The target is a bacterial Gfo/Idh/MocA family protein.

Target sequence: MKTYKIGIIGCGNIAKKMALTLGGMKHVERYAVASRSKEKAETFAGEWQFTKAYGSYEELIKDPHVDLIYIATPHSEHYEHARLCILNQKPVLCEKAFTANARQAEDLLNLAKEHQVFITEAICAYSGGYPFSISGDIRSV

Starting minibinder: DDFFDDLEGDLGDEARMVLRMERRLARALFLIEMKKTGYPFDDNFEEAFEEFFKELFGDDFEEILRRL

Modelled complex:
């Protein structure tokens, strides 16, 4: 099995939980982390043993070695960050509330389908009021 | 009240979050691989998912509690 390179955008408490999670798993690498502050990203990367630190989300998203982006930014920013990932052909996993409203969620799902990019937000949708069934959507044939 | 709930208070909640994150991440990676390879959703899908899932998991609930 290959080792999957995981990128995290955002360096808050949820990012720390994902970093901890990655450390207990096999075949995943704490590869890259990004913040709008290069210094904050570098501090986080040193603390949690990430290979790369970026001072912008776009730089991390455009890194060709990243296999999956985990969005750990504030809820109000999820739509733009997920959109940027999709437009750059990066599979994306978004935690907590996916978007601020159903229109944004529908727009992102349509965009992901058009670009053939994986996006999963089932946990956010269940708790935030916009239901998405990841197994139903992905397993349909 | 459940006796284990009292012992696992905030640490138990954190361990459950880690387990949830592990499952979400493993599922995302599995589905990315299945889409990339064109693997059909048939009777073998669940078995393949379980084998993939086992390859990624290193820690169970109690081990996660110890790391916290």
């Amino acid at each position: 099995m290959k080792t999957y390179k995981i990128g995290i955008i955002g360096c808050g408490n949820i990012a720390k939980k994902m970093a901890l999670t990655l450390g207990g798993m096999k075949h995943v690498e704490r590869y890259a982390v990004a913040s709008r502050s290069k210094e904050k990203a570098e501090t986080f990367a040193g603390e949690w043993q990430f290979t790369k630190a970026y001072g912008s989300y776009e730089e991390l998203i455009k890194d060709p070695h990243v296999d999956l982006i985990y969005i750990a930014t504030p809820h109000s920013e999820h739509y733009e960050h997920a959109r940027l990932c999709i437009l750059n052909q990066k599979p994306v996993l978004c935690e907590k509330a996916f978007t601020a409203n159903a229109r944004q969620a529908e727009d992102l799902l349509n965009l992901a389908k058009e670009h053939q990019v994986f996006i999963t937000e089932a946990i956010c949708a269940y708790s935030g009021g916009y239901p998405f069934s990841i197994s139903g959507d992905i397993r349909s044939v | 009240d459940d006796f284990f709930d009292d012992l696992e208070g905030d640490l138990g909640d954190e361990a459950r979050m880690v387990l949830r994150m592990e499952r979400r991440l493993a599922r995302a990676l599995f589905l990315i691989e299945m889409k990339k390879t064109g693997y059909p959703f048939d009777d073998n899908f669940e078995e393949a998912f379980e084998e993939f899932f086992k390859e990624l998991f290193g820690d169970d609930f109690e081990e996660i509690l110890r790391r916290l």

All structures and binding effects here are computed predictions, not measurements.

## Design 1

Problem: Is the M21R, E22A, L25V, L56M variant predicted to bind better than the start?

Solution: Yes, predicted better, and it becomes the best design so far. In helix 2, binder Val25 keeps leucine's contacts with target Leu22 and Met25 and adds Met18, while Ala22 keeps target Met25 but loses Thr21. Binder Arg21 and Met56 keep their predecessors' partners. The binder shifts, bringing its Leu29 against target Ile6. Smaller side chains may let the helix settle into this hydrophobic patch, but no edit is tested alone.

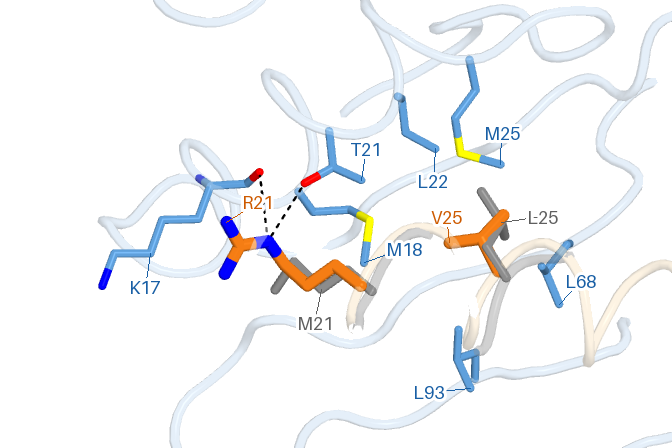
M21R and L25V near target Met18, Thr21, Leu22 and Met25, with old side chains gray, new ones orange and target residues blue. Each close-up shows one of several predicted models, with close polar atoms joined by dashes; the text goes by what most predictions agree on, which may be fewer bonds.

## Design 2

Problem: If I introduce I32Q and E55T, does predicted binding go down?

Solution: No, it holds steady, and neither edit is kept. Binder Gln32 rests on target Pro91 and Phe118 as isoleucine does, so a polar tip seems tolerated. In helix 3, binder Thr55 only grazes target Met1, suggesting that glutamate's contact there matters little.

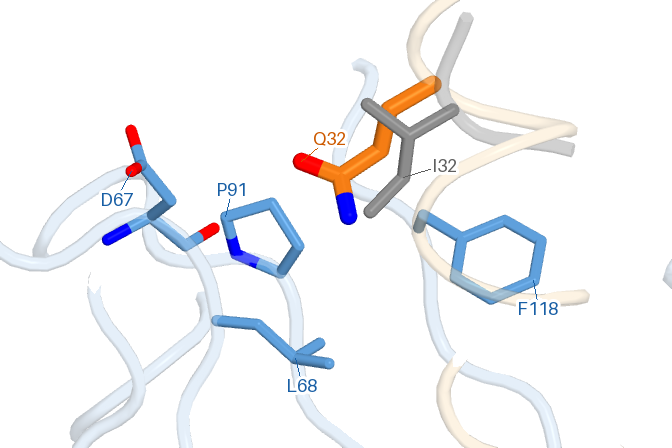
I32Q beside target Pro91 and Phe118.

## Design 3

Problem: Tighter or looser binding after R24Y, I32F, F41D and E55Y?

Solution: Much looser, by prediction, so the edits are dropped. Binder Tyr24 lies against target Leu93 and Ala122 but loses arginine's hydrogen bond to the Cys94 backbone. Binder Phe32 loses target Phe118, and Asp41 in the loop loses target Asp137 and Arg139. The pose moves, and a new hydrogen bond from binder Tyr55 to target His27 apparently cannot compensate.

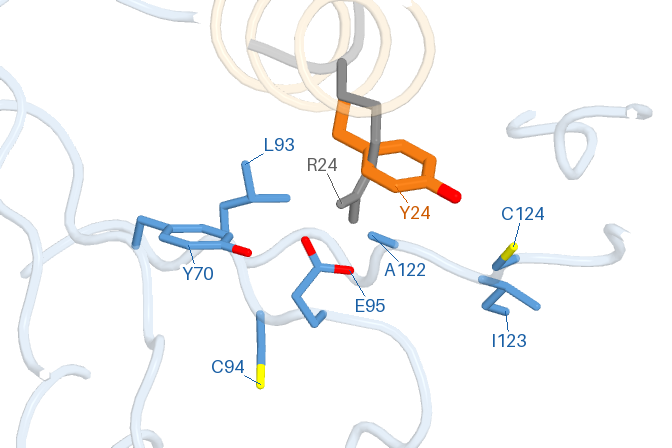
R24Y near target Leu93, Cys94 and Ala122.

## Design 4

Problem: Is the A22V, R27P, L29F, E55Q variant predicted to be the better binder?

Solution: No, predicted far worse, and it is discarded. No reliable pose emerges, so explanations are tentative. Binder Arg27 has no stable target contact, but proline there could disrupt helix 2. Phenylalanine might also crowd the place binder Leu29 occupies against target Tyr4, Ile6 and Leu68.

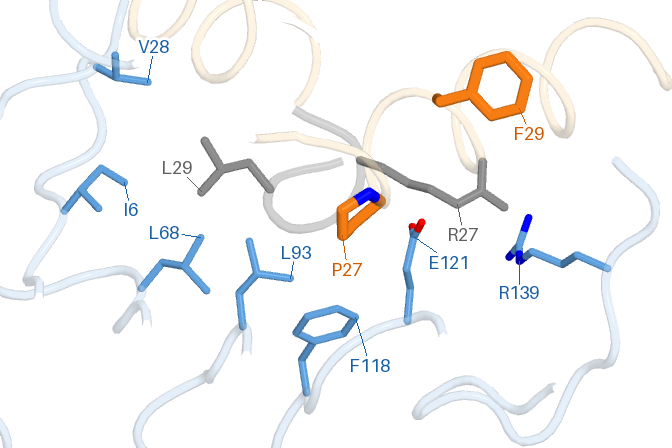
R27P and L29F laid onto the earlier design's pose, near target Ile6, Leu68 and Phe118.

## Design 5

Problem: If I introduce A22G and E55D, does predicted binding go down?

Solution: Yes, it drops, and both edits are left behind. Binder Gly22 lacks the methyl group that alanine sets against target Met25, and glycine tends to destabilize helices. Binder Asp55 still meets target Met1, though binder Met56 no longer does. Either edit could contribute.

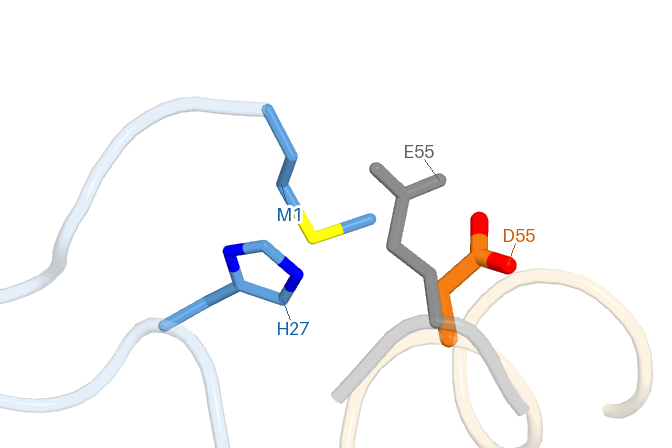
E55D beside target Met1 and His27.

## Design 6

Problem: Tighter or looser binding after V18A and I32V?

Solution: Neither, really, in the prediction, so the best design so far stands. Binder Ala18 only brushes target Thr21, where valine makes firmer contact, and Val32 still reaches target Pro91 and Phe118. Both helix 2 positions seem to tolerate trimming.

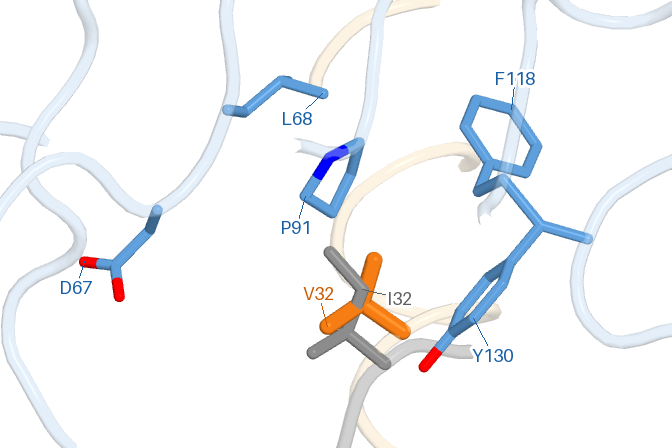
I32V beside target Pro91 and Phe118.

## Design 7

Problem: Is the R21Y, A22N, R24N, F41E variant predicted to be the better binder?

Solution: No, predicted worse, and nothing carries forward. Binder Tyr21 keeps arginine's partners, but Asn22 trades target Met25 for Thr21, Asn24 loses the hydrogen bond to target Cys94, and Glu41 finds no lasting partner. The pose shifts. As in Design 3, Arg24 and Phe41 are replaced together, so their effects cannot be separated.

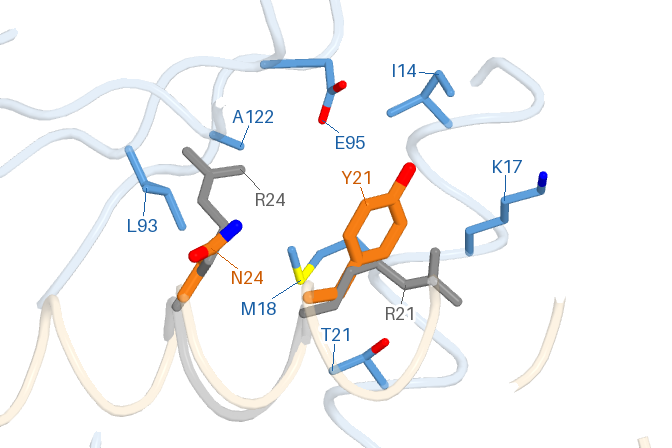
R21Y and R24N near target Lys17, Met18, Thr21 and Leu93.

## Design 8

Problem: If I introduce A26V and F52L, does predicted binding go down?

Solution: No, it holds steady, and the edits are not retained. Binder Val26, like alanine, hardly reaches target Met25. In helix 3, binder Leu52 covers target Met1 as phenylalanine does, suggesting that this contact needs no aromatic ring.

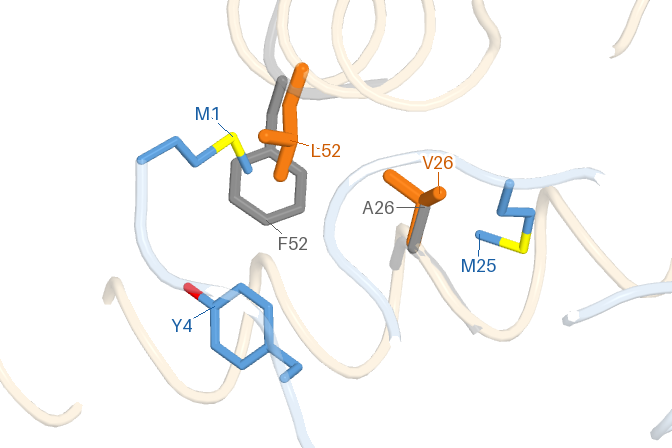
F52L and A26V near target Met1, Tyr4 and Met25.

## Design 9

Problem: Tighter or looser binding after V18I and R21K?

Solution: Neither, really: predicted binding is similar, and both edits are set aside. Binder Ile18 adds target Leu20 to its Thr21 contact. Binder Lys21 keeps target Lys17, Met18 and Thr21 and forms a salt bridge with Glu95. The contacts do not explain why these gains bring no benefit.

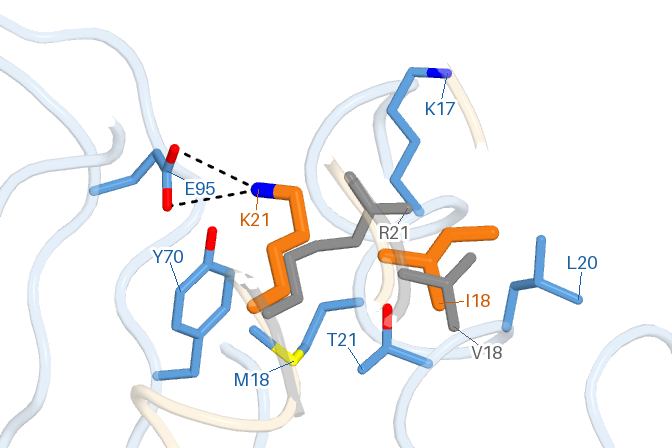
R21K and V18I near target Leu20, Thr21 and Glu95.

## Design 10

Problem: Is the K36R, F61M variant predicted to be the better binder?

Solution: Yes, predicted better, and it is now the best design so far. Binder Lys36 sits near the like charge of target Lys2, whereas Arg36 has no persistent contact. In helix 4, binder Met61 keeps the contact with target Gly24 and adds a backbone hydrogen bond to it. Binder Asp60 also reaches target Gly24, and binder Ile64 reaches target Leu20. Reduced repulsion, a closer fit of flexible methionine, or both may be responsible.

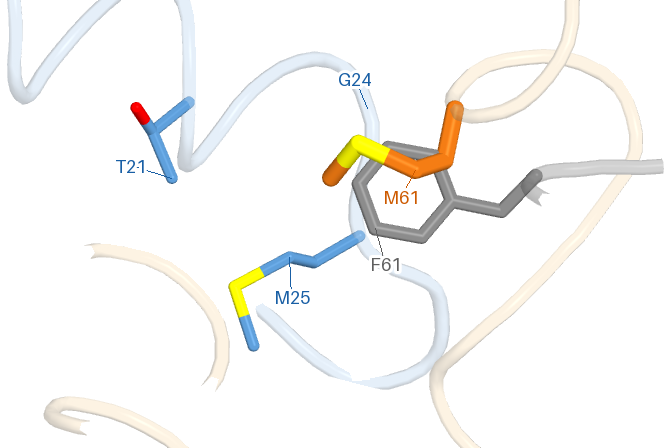
F61M near target Thr21, Gly24 and Met25.

## Design 11

Problem: If I introduce K35Q and D60E, does predicted binding go down?

Solution: No, it holds steady, leaving Design 10 in place. Binder position 35, in helix 2, only skims target Gln116 with either side chain. Binder Glu60 has a fainter contact with target Gly24 than aspartate, at no apparent cost.

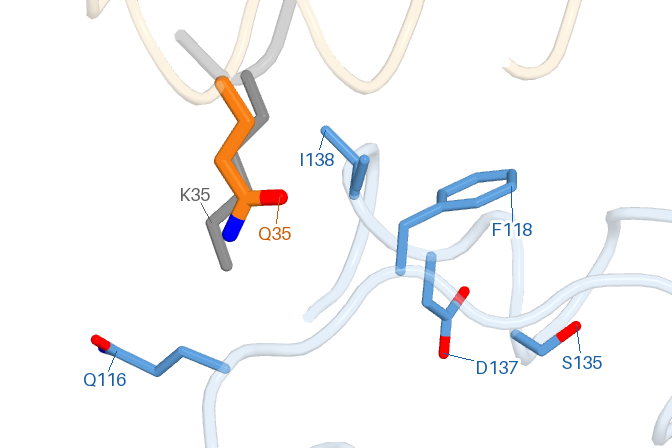
K35Q near target Gln116 and Phe118.

## Design 12

Problem: Tighter or looser binding after D6E and F41I?

Solution: Neither, really, as modelled, and neither edit is adopted. Binder position 6, in helix 1, has no stable contact before or after. Binder Ile41 meets target Ile138, where Phe41 currently has no regular partner, but this loop contact seems to add little.

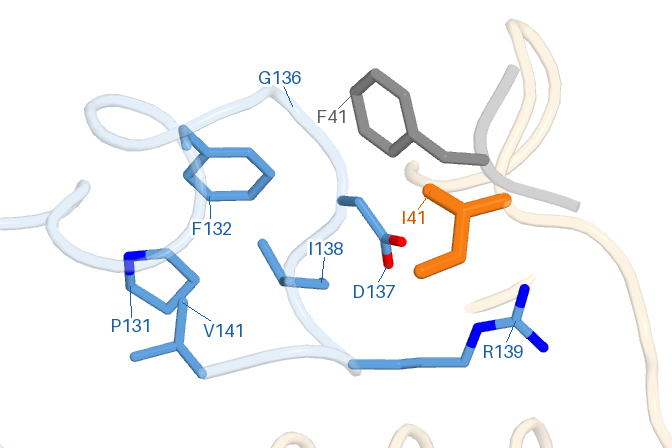
F41I near target Asp137, Ile138 and Arg139.

## Design 13

Problem: Is the A22Q, F57M variant predicted to be the better binder?

Solution: No, predicted worse, so it is dropped. Binder Gln22 keeps target Met25 and gains a hydrogen bond to the Thr21 backbone, while loop position 57 stays marginal. However, binder Val18 loses target Thr21, and binder Met56 loses target Met1 and Tyr4. The longer glutamine may displace nearby contacts, though F57M could also be responsible.

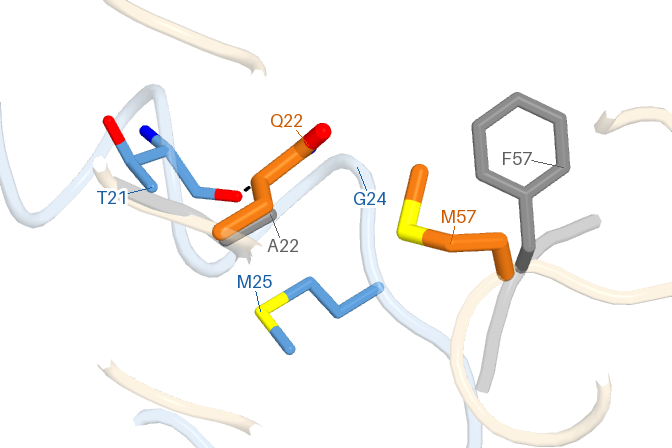
A22Q and F57M near target Thr21, Gly24 and Met25.

## Design 14

Problem: If I introduce A26L, A28G, F57N and I64L, does predicted binding go down?

Solution: Yes, it drops, and Design 10 remains the best design so far. Binder Leu26 gains a firmer contact with target Met25, Leu64 stays on target Leu20, and Asn57 remains peripheral. Binder Gly28 loses alanine's packing against target Leu68 and Thr120. A gap there and a floppier helix 2 are plausible but unproven causes.

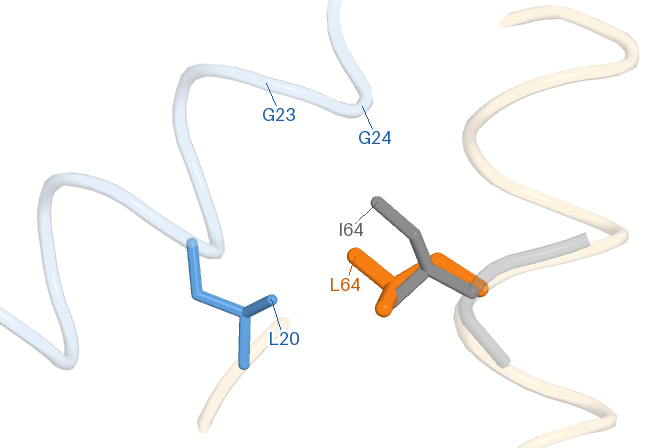
I64L near target Leu20, Gly23 and Gly24.

## Design 15

Problem: Tighter or looser binding after F57Y and I64L?

Solution: Tighter, by prediction, and this becomes the best design so far. The edited residues' contacts do not explain it: binder Tyr57 still only grazes target Lys26, and Leu64 still meets target Leu20. Elsewhere, binder Lys35 gains target Ile134 and Ser135, and binder Met61 gains target Met25. Since I64L also appears in Design 14, its effect alone is unknown.

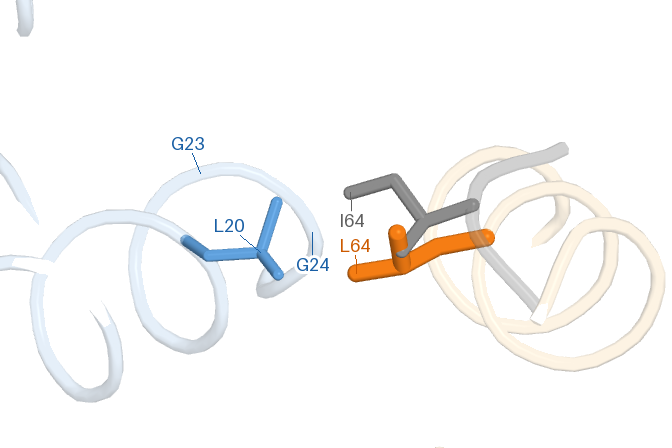
I64L beside target Leu20 and Gly24.

## Design 16

Problem: Is the Y39E, F41I variant predicted to be the better binder?

Solution: No, predicted comparable, so Design 15 stays. Binder position 39 has no lasting contact either way, and Ile41 loses the contact phenylalanine now makes with target Tyr130. This loop seems to contribute little directly.

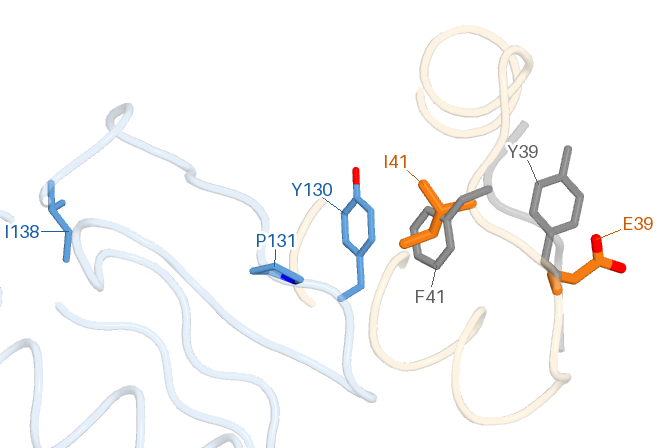
F41I and Y39E near target Tyr130, Pro131 and Ile138.

## Design 17

Problem: If I introduce L31I and K35Q, does predicted binding go down?

Solution: No, it holds steady, and the edits are not kept. Binder Ile31 retains target Phe118 but loses Ile134, and Gln35 loses target Ile134 and Ser135. Contacts with that target loop therefore look dispensable.

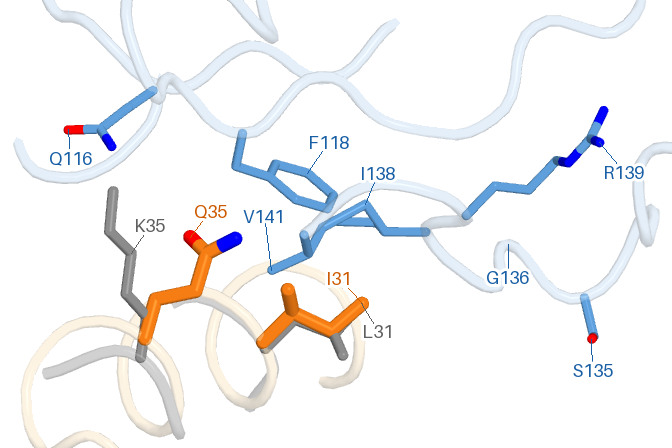
K35Q and L31I near target Phe118 and Ser135.

## Design 18

Problem: Tighter or looser binding after V25L, A26P, L31V and F52N?

Solution: Predicted far looser, with no trustworthy pose, so the variant is discarded. Binder Pro26 could distort helix 2 beside position 25, which faces target Met18, Leu22 and Met25. Binder Asn52 also puts a polar group where phenylalanine covers target Met1 and Tyr4. Leu25 is compatible with a modelled interface in the starting design, making proline the likelier suspect.

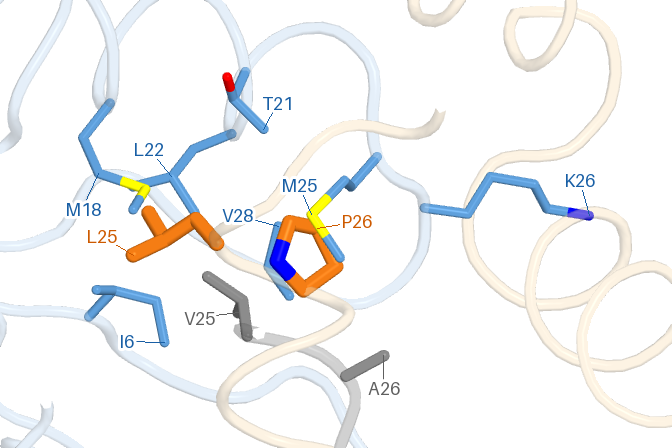
V25L and A26P laid onto the earlier design's pose, near target Met18, Leu22 and Met25.

## What this target wants

The best design overall is Design 15, predicted to bind far better than the start. It carries M21R, E22A, L25V, K36R, L56M, F57Y, F61M and I64L.

Final sequence: DDFFDDLEGDLGDEARMVLRRARRVARALFLIEMKRTGYPFDDNFEEAFEEFFKEMYGDDMEELLRRL

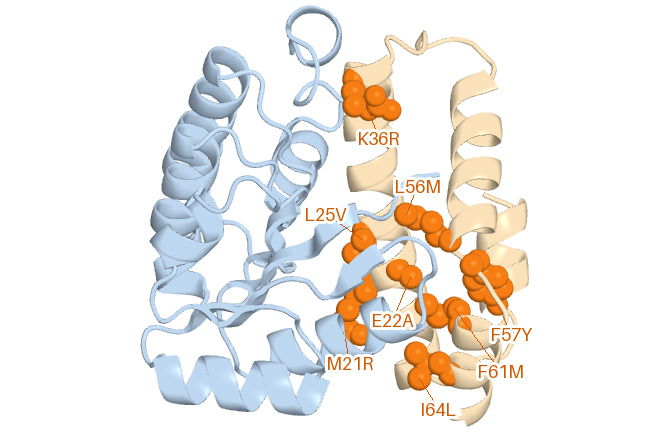
The final complex, with the target pale blue, the binder pale orange and side chains that differ from the start as orange spheres.

The predictions favor an intact helix 2 with compact, nonpolar side chains: binder Ala22 and Val25 at the target's Met18, Leu22 and Met25 patch, and binder Ala28 and Leu29 around target Leu68. Binder Arg24 hydrogen-bonds to the target Cys94 backbone and, in the final model, forms a salt bridge with Glu121. Binder position 21 suits long side chains such as arginine or lysine, while 31 and 32 accept modest changes against target Phe118.

Beyond that helix, the predictions favor hydrophobic residues at binder 52 and 56 over target Met1 and Tyr4, methionine at binder 61 against target Gly24, and the pairing of binder Tyr57 with Leu64. Binder positions 18, 35, 39 and 60 look forgiving.

The predictions disfavor variants that put proline or glycine in helix 2, replace Ala22 or Arg24, or make position 41 acidic. Each of these changes comes with other edits, so its individual cost remains an inference.